User: What is the target, and where does the antibody sit on it?

Model: It is a bacterial HicA family toxin from a type II toxin-antitoxin system. The antibody's variable domains cover a patch of strands and adjoining loops.

User: Here is the target: MNPRKETIRLLEAHGFLLARHGGNHDIYFHPETRLTIPVKRHDFDEDDMRYILKEAKIDKNQMGKRKGKK

And here are the starting heavy (HC) and light (LC) variable domains: VH: QVKLVESGGGVVQPGRSLRLSCEASGFTFSDYYDHWVRQAPGKGLEWVAVINVDLGLIYYADSVKGRFTISRDNSKNTVFMQMDSLRAEDTAVYYCHRLVDDGDVTRIYWGQGTLVTVSS VL: DIQMTQSPSTLSASVGDRVTITCRASQFIFDDLAWYQQKPGKAPKLLIYKIDELASGVPSRFSGSGSETHFTLTISSLQPDDVATYYCQEYLSLLITFGQGTKVEIK

Structure prediction before any mutation:
């Protein structure tokens, strides 16, 4: 599994959208909560994934284990 | 050559309305953020509003929420701000500000500003 | 939302002096930081973006540095033309935030 791809998938599944590209990072933004989550493009590992999901307030018990979203 | 030009400022009484325009020219970018930023006399820079049309994102500073409306005319590459129920504390120079950042190119632009004076 | 705090509020120095202005962010902003110069009656002029990238036409005596939450603008040899107010800006968030400004004067 690619941790970066899975992190982005979970962000998008939880209402975040890609709002902007930065130099070394992409900016994901939640329109309702106004949370801003920078996601680096390189050297992304499982620790980065855990940190980002915590910052985004995404519970790991909800990560991809349920049915897809409508 | 990229250029932002504001217009529509003036002197008005409290409770009245003004509509500001920011005309952009020389741009070839499609994904960018337009802001209004204001500066009261002798004060610093204060963010007021943002719009990104492609993503449908619009936000306001708490001080203007419910009174100001940012919008954009895609056909004229023009950003507007309708300012209703104006107050003395809205007196400022209003700048339009455009951010383009696509990962390879970062560009930040300012207009020259338009003065709004709200006075009895 | 992100808060940007500049220091000092006012700085007085002699021509030729090295001048340092600092800016602190309330959270990590990566490299999404800009510096502006503003003279009375004028729009802000972009000096630096991405912490240390000099904007086109800006004299090389201006430089930026910093990381994480602590950033500096340096003028290596202050000139009379540098009398102005300087602002930092973060652009990590969509709700961009400015420092309160630093007025630079010549004694």
């Amino acid at each position: 599994m690619n941790p970066r791809k899975e992190t982005i998938r979970l962000l998008e599944a939880h209402g975040f959208l890609l709002a902007r590209h930065g130099g070394n990072h992409d900016i994901y933004f939640h329109p309702e909560t106004r949370l801003t989550i920078p996601v680096k493009r390189h050297d992304f590992d499982e620790d980065d994934m855990r940190y980002i999901l915590k910052e985004a307030k995404i519970d790991k018990n909800q990560m991809g284990k349920r049915k897809g979203k409508k | 050559q990229v250029k932002l030009v504001e217009s529509g400022g003036g002197v008005v009484q409290p409770g009245r309305s003004l509509r500001l325009s920011c005309e952009a020219s020389g741009f070839t970018f499609s994904d960018y953020y337009d802001h209004w930023v204001r500066q009261a006399p002798g004060k610093g820079l204060e963010w007021v509003a943002v719009i990104n049309v492609d993503l449908g994102l619009i936000y306001y500073a708490d001080s203007v929420k419910g009174r100001f409306t940012i919008s954009r005319d895609n056909s004229k590459n023009t950003v507007f701000m309708q300012m209703d129920s104006l107050r003395a504390e809205d007196t400022a120079v209003y700048y339009c500000h455009r951010l383009v950042d696509d990962g390879d190119v970062t560009r930040i632009y300012w207009g020259q500003g338009t003065l709004v004076t709200v006075s009895s | 939302d992100i808060q940007m705090t500049q220091s000092p509020s006012t700085l007085s120095a002699s021509v030729g002096d090295r001048v340092t202005i600092t800016c602190r962010a309330s959270q990590f902003i990566f490299d999404d930081l800009a510096w502006y110069q503003q003279k009375p009656g004028k729009a802000p002029k972009l000096l630096i973006y991405k912490i240390d990238e000099l904007a086109s036409g800006v004299p090389s005596r201006f430089s930026g540095s910093g990381s994480e939450t602590h950033f500096t603008l340096t003028i290596s040899s202050l000139q009379p033309d540098d009398v102005a107010t300087y602002y930092c800006q973060e652009y990590l968030s969509l709700l961009i935030t400015f420092g309160q400004g630093t007025k630079v004067e010549i004694k």

What holds them together?

Model: All structures and binding changes here are computed predictions, not laboratory measurements. Numbering is sequential along each chain, and residues without HC or LC belong to the target.

Arg20 forms salt bridges with HC Asp101 and LC Asp32, and hydrogen-bonds to the backbones of LC Tyr91 and LC Leu92. Ala19, His25, Ile27, Phe29, Pro31 and Pro38 offer packing surfaces, while Arg34 pairs with LC Asp1. This design is the initial incumbent, the best so far, on which each variant is built.

User: Is HC Leu57→Phe/Leu99→Ile neutral for predicted binding?

Model: No, it is detrimental, so the incumbent stays. HC Leu57 packs against Phe29 and Pro31, whereas the phenylalanine lies against Ala19, perhaps displacing HC Tyr33, which stops packing there. HC position 99 loses a marginal contact with Arg20.

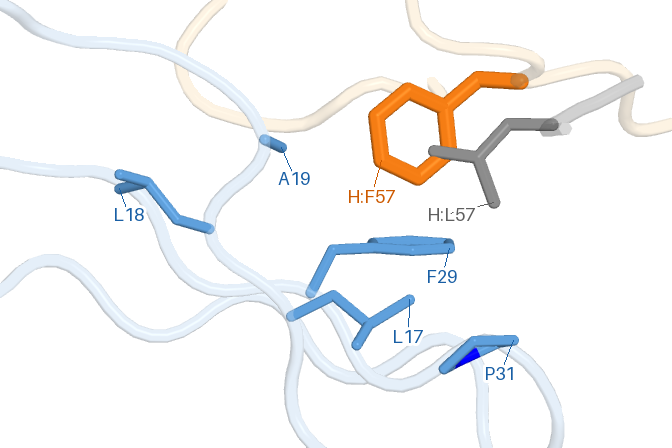
HC Leu57→Phe near Ala19, Phe29 and Pro31, with the old side chain gray, the new one orange and target residues blue. Each close-up shows one of several predicted models, with close polar atoms joined by dashes; the text follows the consensus of the predictions, so the two can differ.

User: Give a verdict on HC Asp31→Glu/Leu99→Gln with LC Leu94→Ile: tighter, looser or the same?

Model: Tighter, by prediction, and all three mutations carry forward. LC Ile94 keeps the leucine's contact with Phe29 but leaves Ala19. Neither new HC residue touches the target steadily, though HC Asp101 now packs against His21 and hydrogen-bonds to its backbone. No single mutation can take the credit.

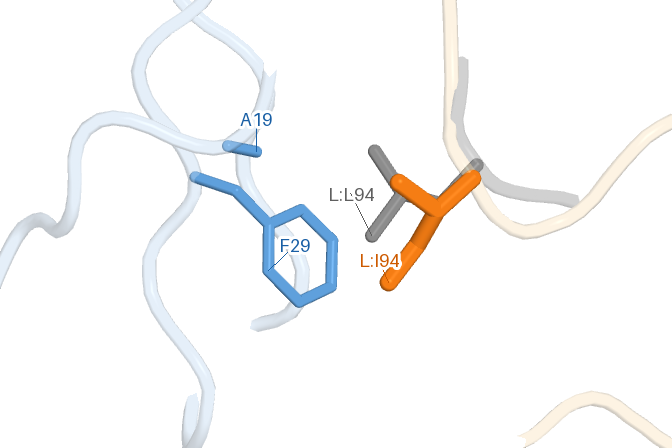
LC Leu94→Ile beside Ala19 and Phe29.

User: Does HC Val105→Glu with LC Asp32→Tyr improve on the incumbent?

Model: Yes, it is a predicted improvement and becomes the incumbent. LC position 32 gives up its salt bridge to Arg20, but the tyrosine packs against Gly22, His25 and Ile27 and hydrogen-bonds to His25. A broad ring with a polar tip plausibly suits this loop edge. HC position 105 makes no steady contact either way, though an indirect contribution is possible.

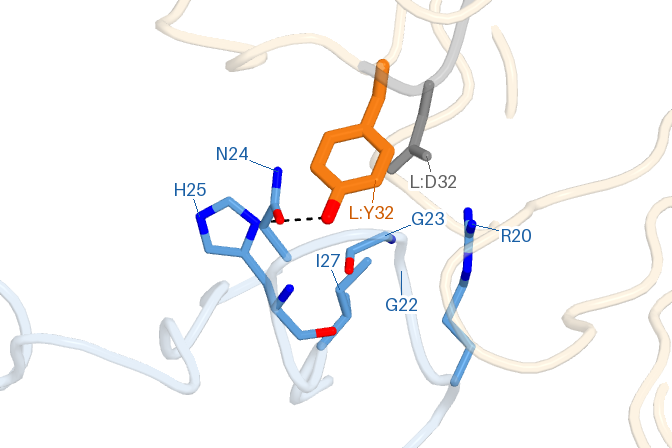
LC Asp32→Tyr among Arg20, Gly22, Gly23, His25 and Ile27.

User: Is HC Ile108→Leu with LC Phe30→Val a neutral change?

Model: No, it is predicted to be beneficial, and both are kept. The valine packs against His25 and Pro38 as the phenylalanine does, while HC position 108 stays clear of the target. The smaller side chain may let the loops resettle: LC Gln27 and LC Ser93 gain contacts with Thr36, and HC Glu31 replaces HC Asp101 in bonding to the His21 backbone.

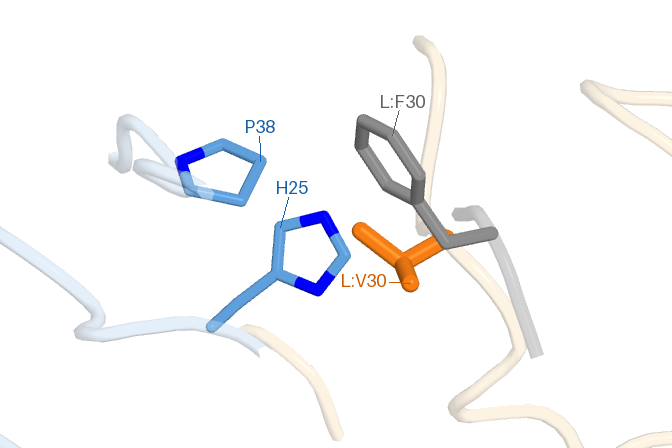
LC Phe30→Val beside His25 and Pro38.

User: What is the verdict on HC Leu55→Ile with LC Val30→Thr/Ser93→Asn?

Model: Looser in the prediction, so the incumbent stands. LC Asn93 keeps the serine's hydrogen bond to Thr36 but loses its packing. HC Ile55 still meets Ala19, and LC Thr30 still meets His25 and Pro38, so the contacts explain little.

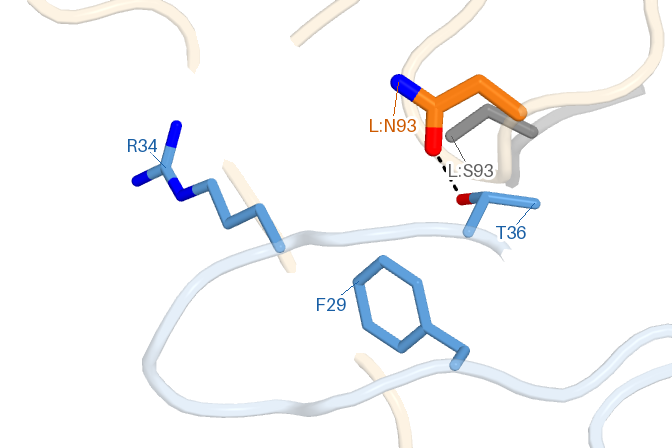
LC Ser93→Asn near Phe29, Arg34 and Thr36.

User: Is HC Thr106→Asp with LC Ile94→Phe an improvement?

Model: No, it is a predicted step backward. In the incumbent, HC Thr106 hydrogen-bonds to Arg20 and LC Ile94 packs against Arg20 and Phe29. The aspartate makes no steady contact, the phenylalanine keeps only Phe29, and HC Asp101 loses its salt bridge. Extra negative charge does not guarantee a better grip on an arginine.

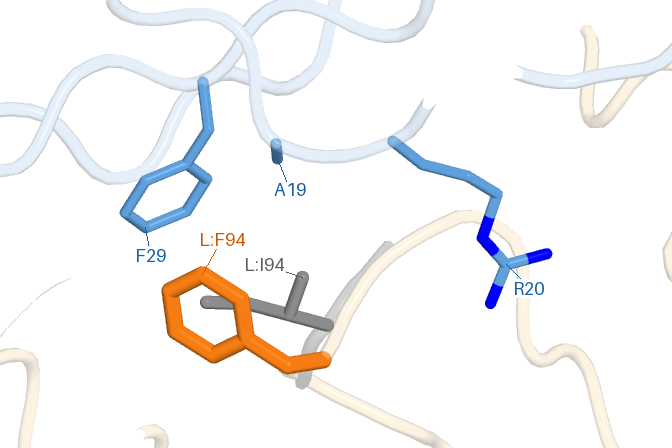
LC Ile94→Phe near Ala19, Arg20 and Phe29.

User: Does HC Asp101→Tyr with LC Leu92→Tyr leave binding unchanged?

Model: No, the modelled effect is detrimental. HC Tyr101 still packs against Arg20 and His21 but cannot form the salt bridge. LC Tyr92 retains the leucine's packing on Ile27, Thr36 and Pro38 and adds a hydrogen bond to the Thr36 backbone, which may not repay the lost charge pairing.

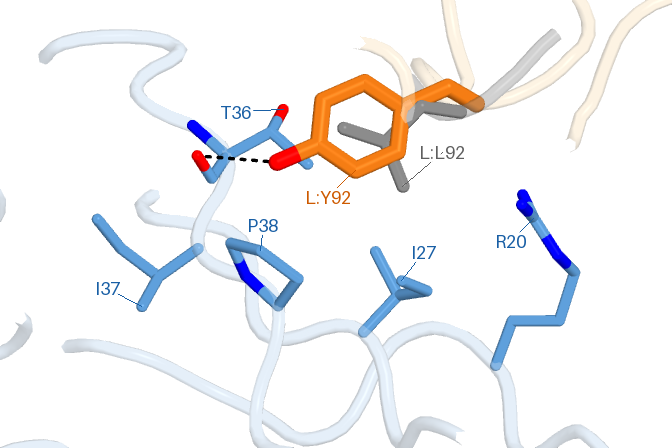
LC Leu92→Tyr among Arg20, Ile27, Thr36 and Pro38.

User: Tighter, looser or the same for HC Leu55→Phe with LC Leu92→Phe?

Model: Far looser, as predicted. Both rings keep their leucines' partners, but HC Glu31 loses its hydrogen bonds to His21 and HC Tyr59 stops packing against Arg34. The added bulk may shift the fit, though either mutation could be responsible.

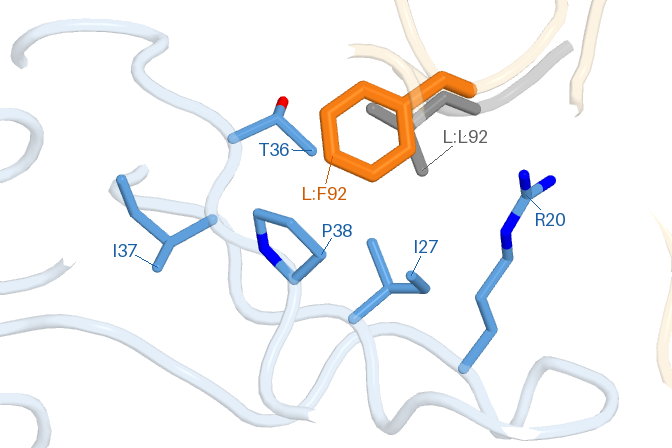
LC Leu92→Phe among Arg20, Ile27, Thr36 and Pro38.

User: Does HC Asp101→Gly with LC Leu95→Trp beat the incumbent?

Model: No, predicted binding falls. Glycine gives up both the Arg20 salt bridge and the packing against Arg20 and His21, a likely cost. LC Trp95 preserves the leucine's contacts with Phe29 and Arg34 and adds a hydrogen bond to the Arg34 backbone.

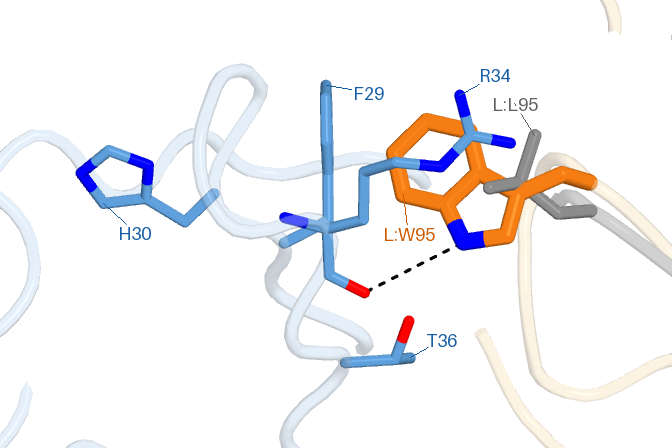
LC Leu95→Trp near Phe29, His30, Arg34 and Thr36.

User: Is HC Leu55→Phe with LC Ser93→His neutral?

Model: No, it is predicted to be strongly detrimental. HC Phe55 adds Leu18 to its Ala19 contact, and LC His93 keeps Thr36 while reaching the Arg34 backbone. Yet HC Tyr59 loses its packing on Arg34, and LC Tyr32 on Ile27. Both variants with HC Phe55 fall steeply, which casts suspicion on that ring.

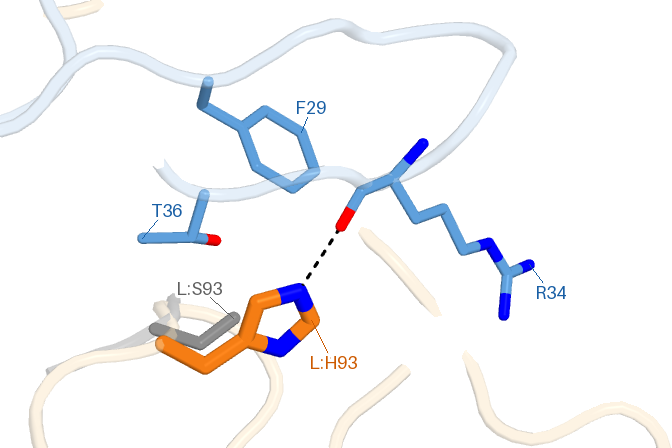
LC Ser93→His near Phe29, Arg34 and Thr36.

User: Your verdict on HC Asp101→Tyr with LC Val30→Thr?

Model: Looser, by computation. The tyrosine packs against Arg20 but loses His21 and the salt bridge, while the threonine keeps the valine's partners. Every replacement of HC Asp101 accompanies a decline, suggesting its charge matters, although none is isolated.

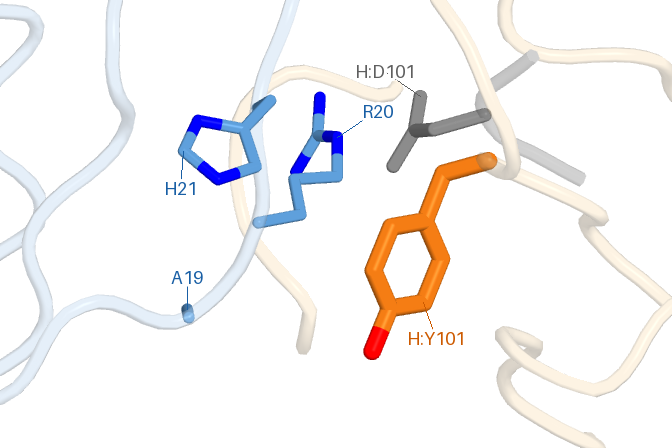
HC Asp101→Tyr near Ala19, Arg20 and His21.

User: Is LC Tyr32→Thr/Leu95→Tyr an improvement?

Model: No, a predicted setback. In the incumbent, LC Tyr32 packs against Ile27 and hydrogen-bonds to the Gly23 backbone. Threonine does neither, probably being too short. LC Tyr95 keeps the leucine's contact with Phe29 but loses Arg34.

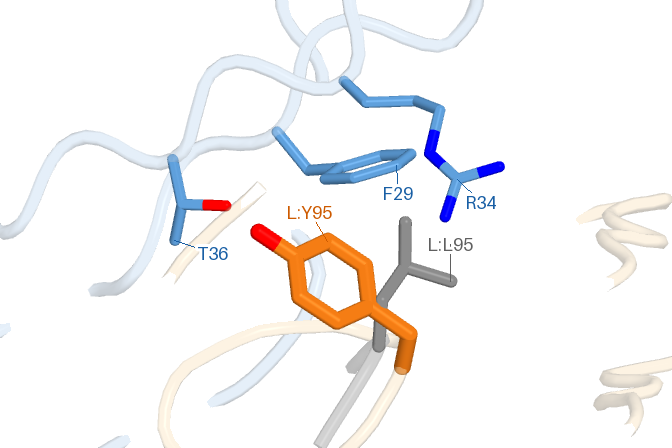
LC Leu95→Tyr near Phe29, Arg34 and Thr36.

User: Is HC Leu55→Ile with LC Tyr91→Pro neutral for binding?

Model: No, it is expected to be detrimental. The isoleucine still meets Ala19, and LC Pro91 keeps the backbone hydrogen bond to Arg20. However, HC Glu31 loses its bonds to His21, and HC Gln99 replaces HC Thr106 at Arg20, so the effect may be indirect.

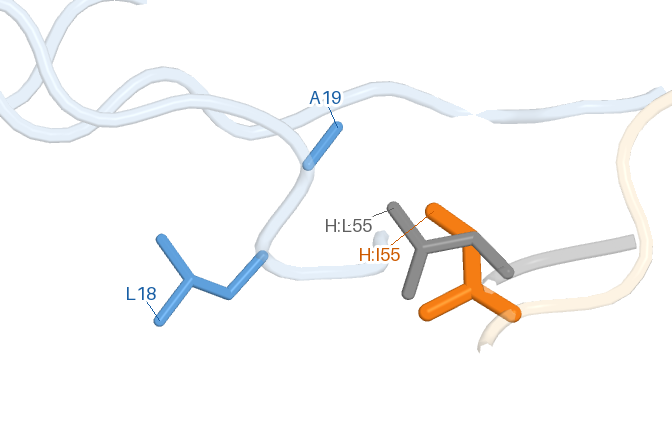
HC Leu55→Ile beside Leu18 and Ala19.

User: Which way does HC Tyr59→Gln with LC Tyr91→Ser move binding?

Model: Toward looser, in the prediction. HC Tyr59 lies across Phe29, Pro31 and Arg34. Glutamine keeps the hydrogen bond to the Pro31 backbone and adds one to Arg34, but packs only against Phe29, so the ring's breadth may matter. LC Ser91 retains the backbone bond to Arg20.

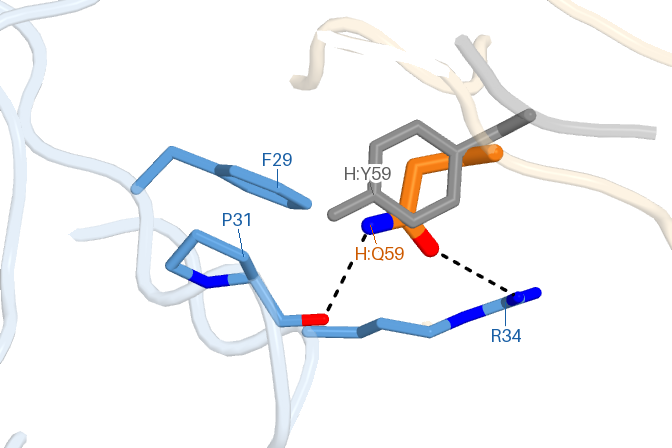
HC Tyr59→Gln among Phe29, Pro31 and Arg34.

User: Does HC Leu55→Ile with LC Ile94→Leu improve on the incumbent?

Model: No, it is a modelled step backward. Restoring LC Leu94 keeps Phe29 but trades packing on Arg20 for Ala19, which HC Ile55 also touches. HC Glu31 again loses its bonds to His21, but so many variants share this loss that it points to no particular mutation.

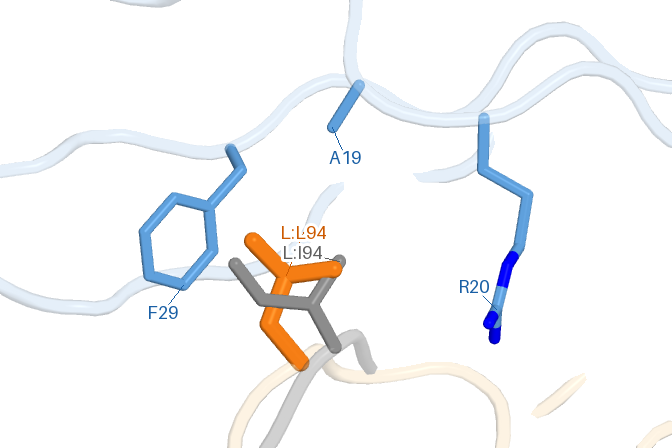
LC Ile94→Leu near Ala19, Arg20 and Phe29.

User: Is LC Val30→Tyr/Leu92→Trp a neutral change?

Model: No, predicted binding is far worse. The variant cannot be placed on the target with confidence, so its contacts are unknown. LC Val30 and LC Leu92 both pack against Pro38, and two large rings might crowd that spot.

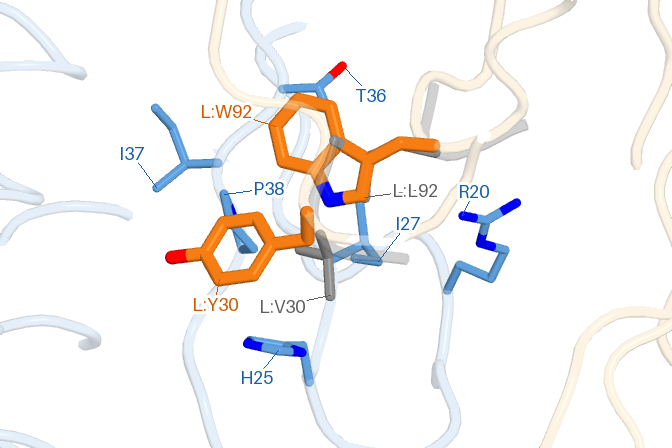
LC Leu92→Trp and LC Val30→Tyr with Arg20, His25, Ile27, Thr36 and Pro38.

User: Which design is best overall?

Model: The incumbent, with HC Asp31→Glu/Leu99→Gln/Val105→Glu/Ile108→Leu and LC Phe30→Val/Asp32→Tyr/Leu94→Ile. It has a confidently modelled interface and is predicted to bind far better than the starting design.

Its sequence is: VH: QVKLVESGGGVVQPGRSLRLSCEASGFTFSEYYDHWVRQAPGKGLEWVAVINVDLGLIYYADSVKGRFTISRDNSKNTVFMQMDSLRAEDTAVYYCHRQVDDGDETRLYWGQGTLVTVSS VL: DIQMTQSPSTLSASVGDRVTITCRASQFIVDYLAWYQQKPGKAPKLLIYKIDELASGVPSRFSGSGSETHFTLTISSLQPDDVATYYCQEYLSILITFGQGTKVEIK

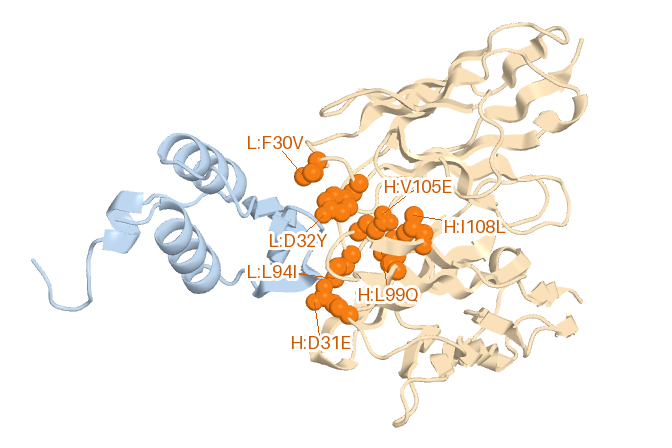
The final complex, with the target pale blue, the binder pale orange and side chains that differ from the start as orange spheres.

User: So what does this target want from a binder?

Model: Since the mutations come in groups, these preferences are inferences. The predictions favor surrounding Arg20 and His21 with acidic HC Asp101 and HC Glu31, a hydroxyl at HC Thr106, and the backbones of LC Tyr91 and LC Leu92. They favor tyrosines, which combine packing with hydrogen bonding, at HC 33 against Ala19, HC 59 across Phe29, Pro31 and Arg34, and LC 32 by Gly23 and Ile27.

Elsewhere they favor aliphatic side chains: HC Leu55 on Ala19, LC Val30 and LC Leu92 around Pro38, and LC Ile94 and LC Leu95 on Phe29, with small, polar LC Ser93 at Thr36. They disfavor removing the charge at HC 101, shrinking the tyrosines at HC 59 and LC 32, and putting rings in those aliphatic positions, especially at HC 55 or at LC 30 and LC 92 together.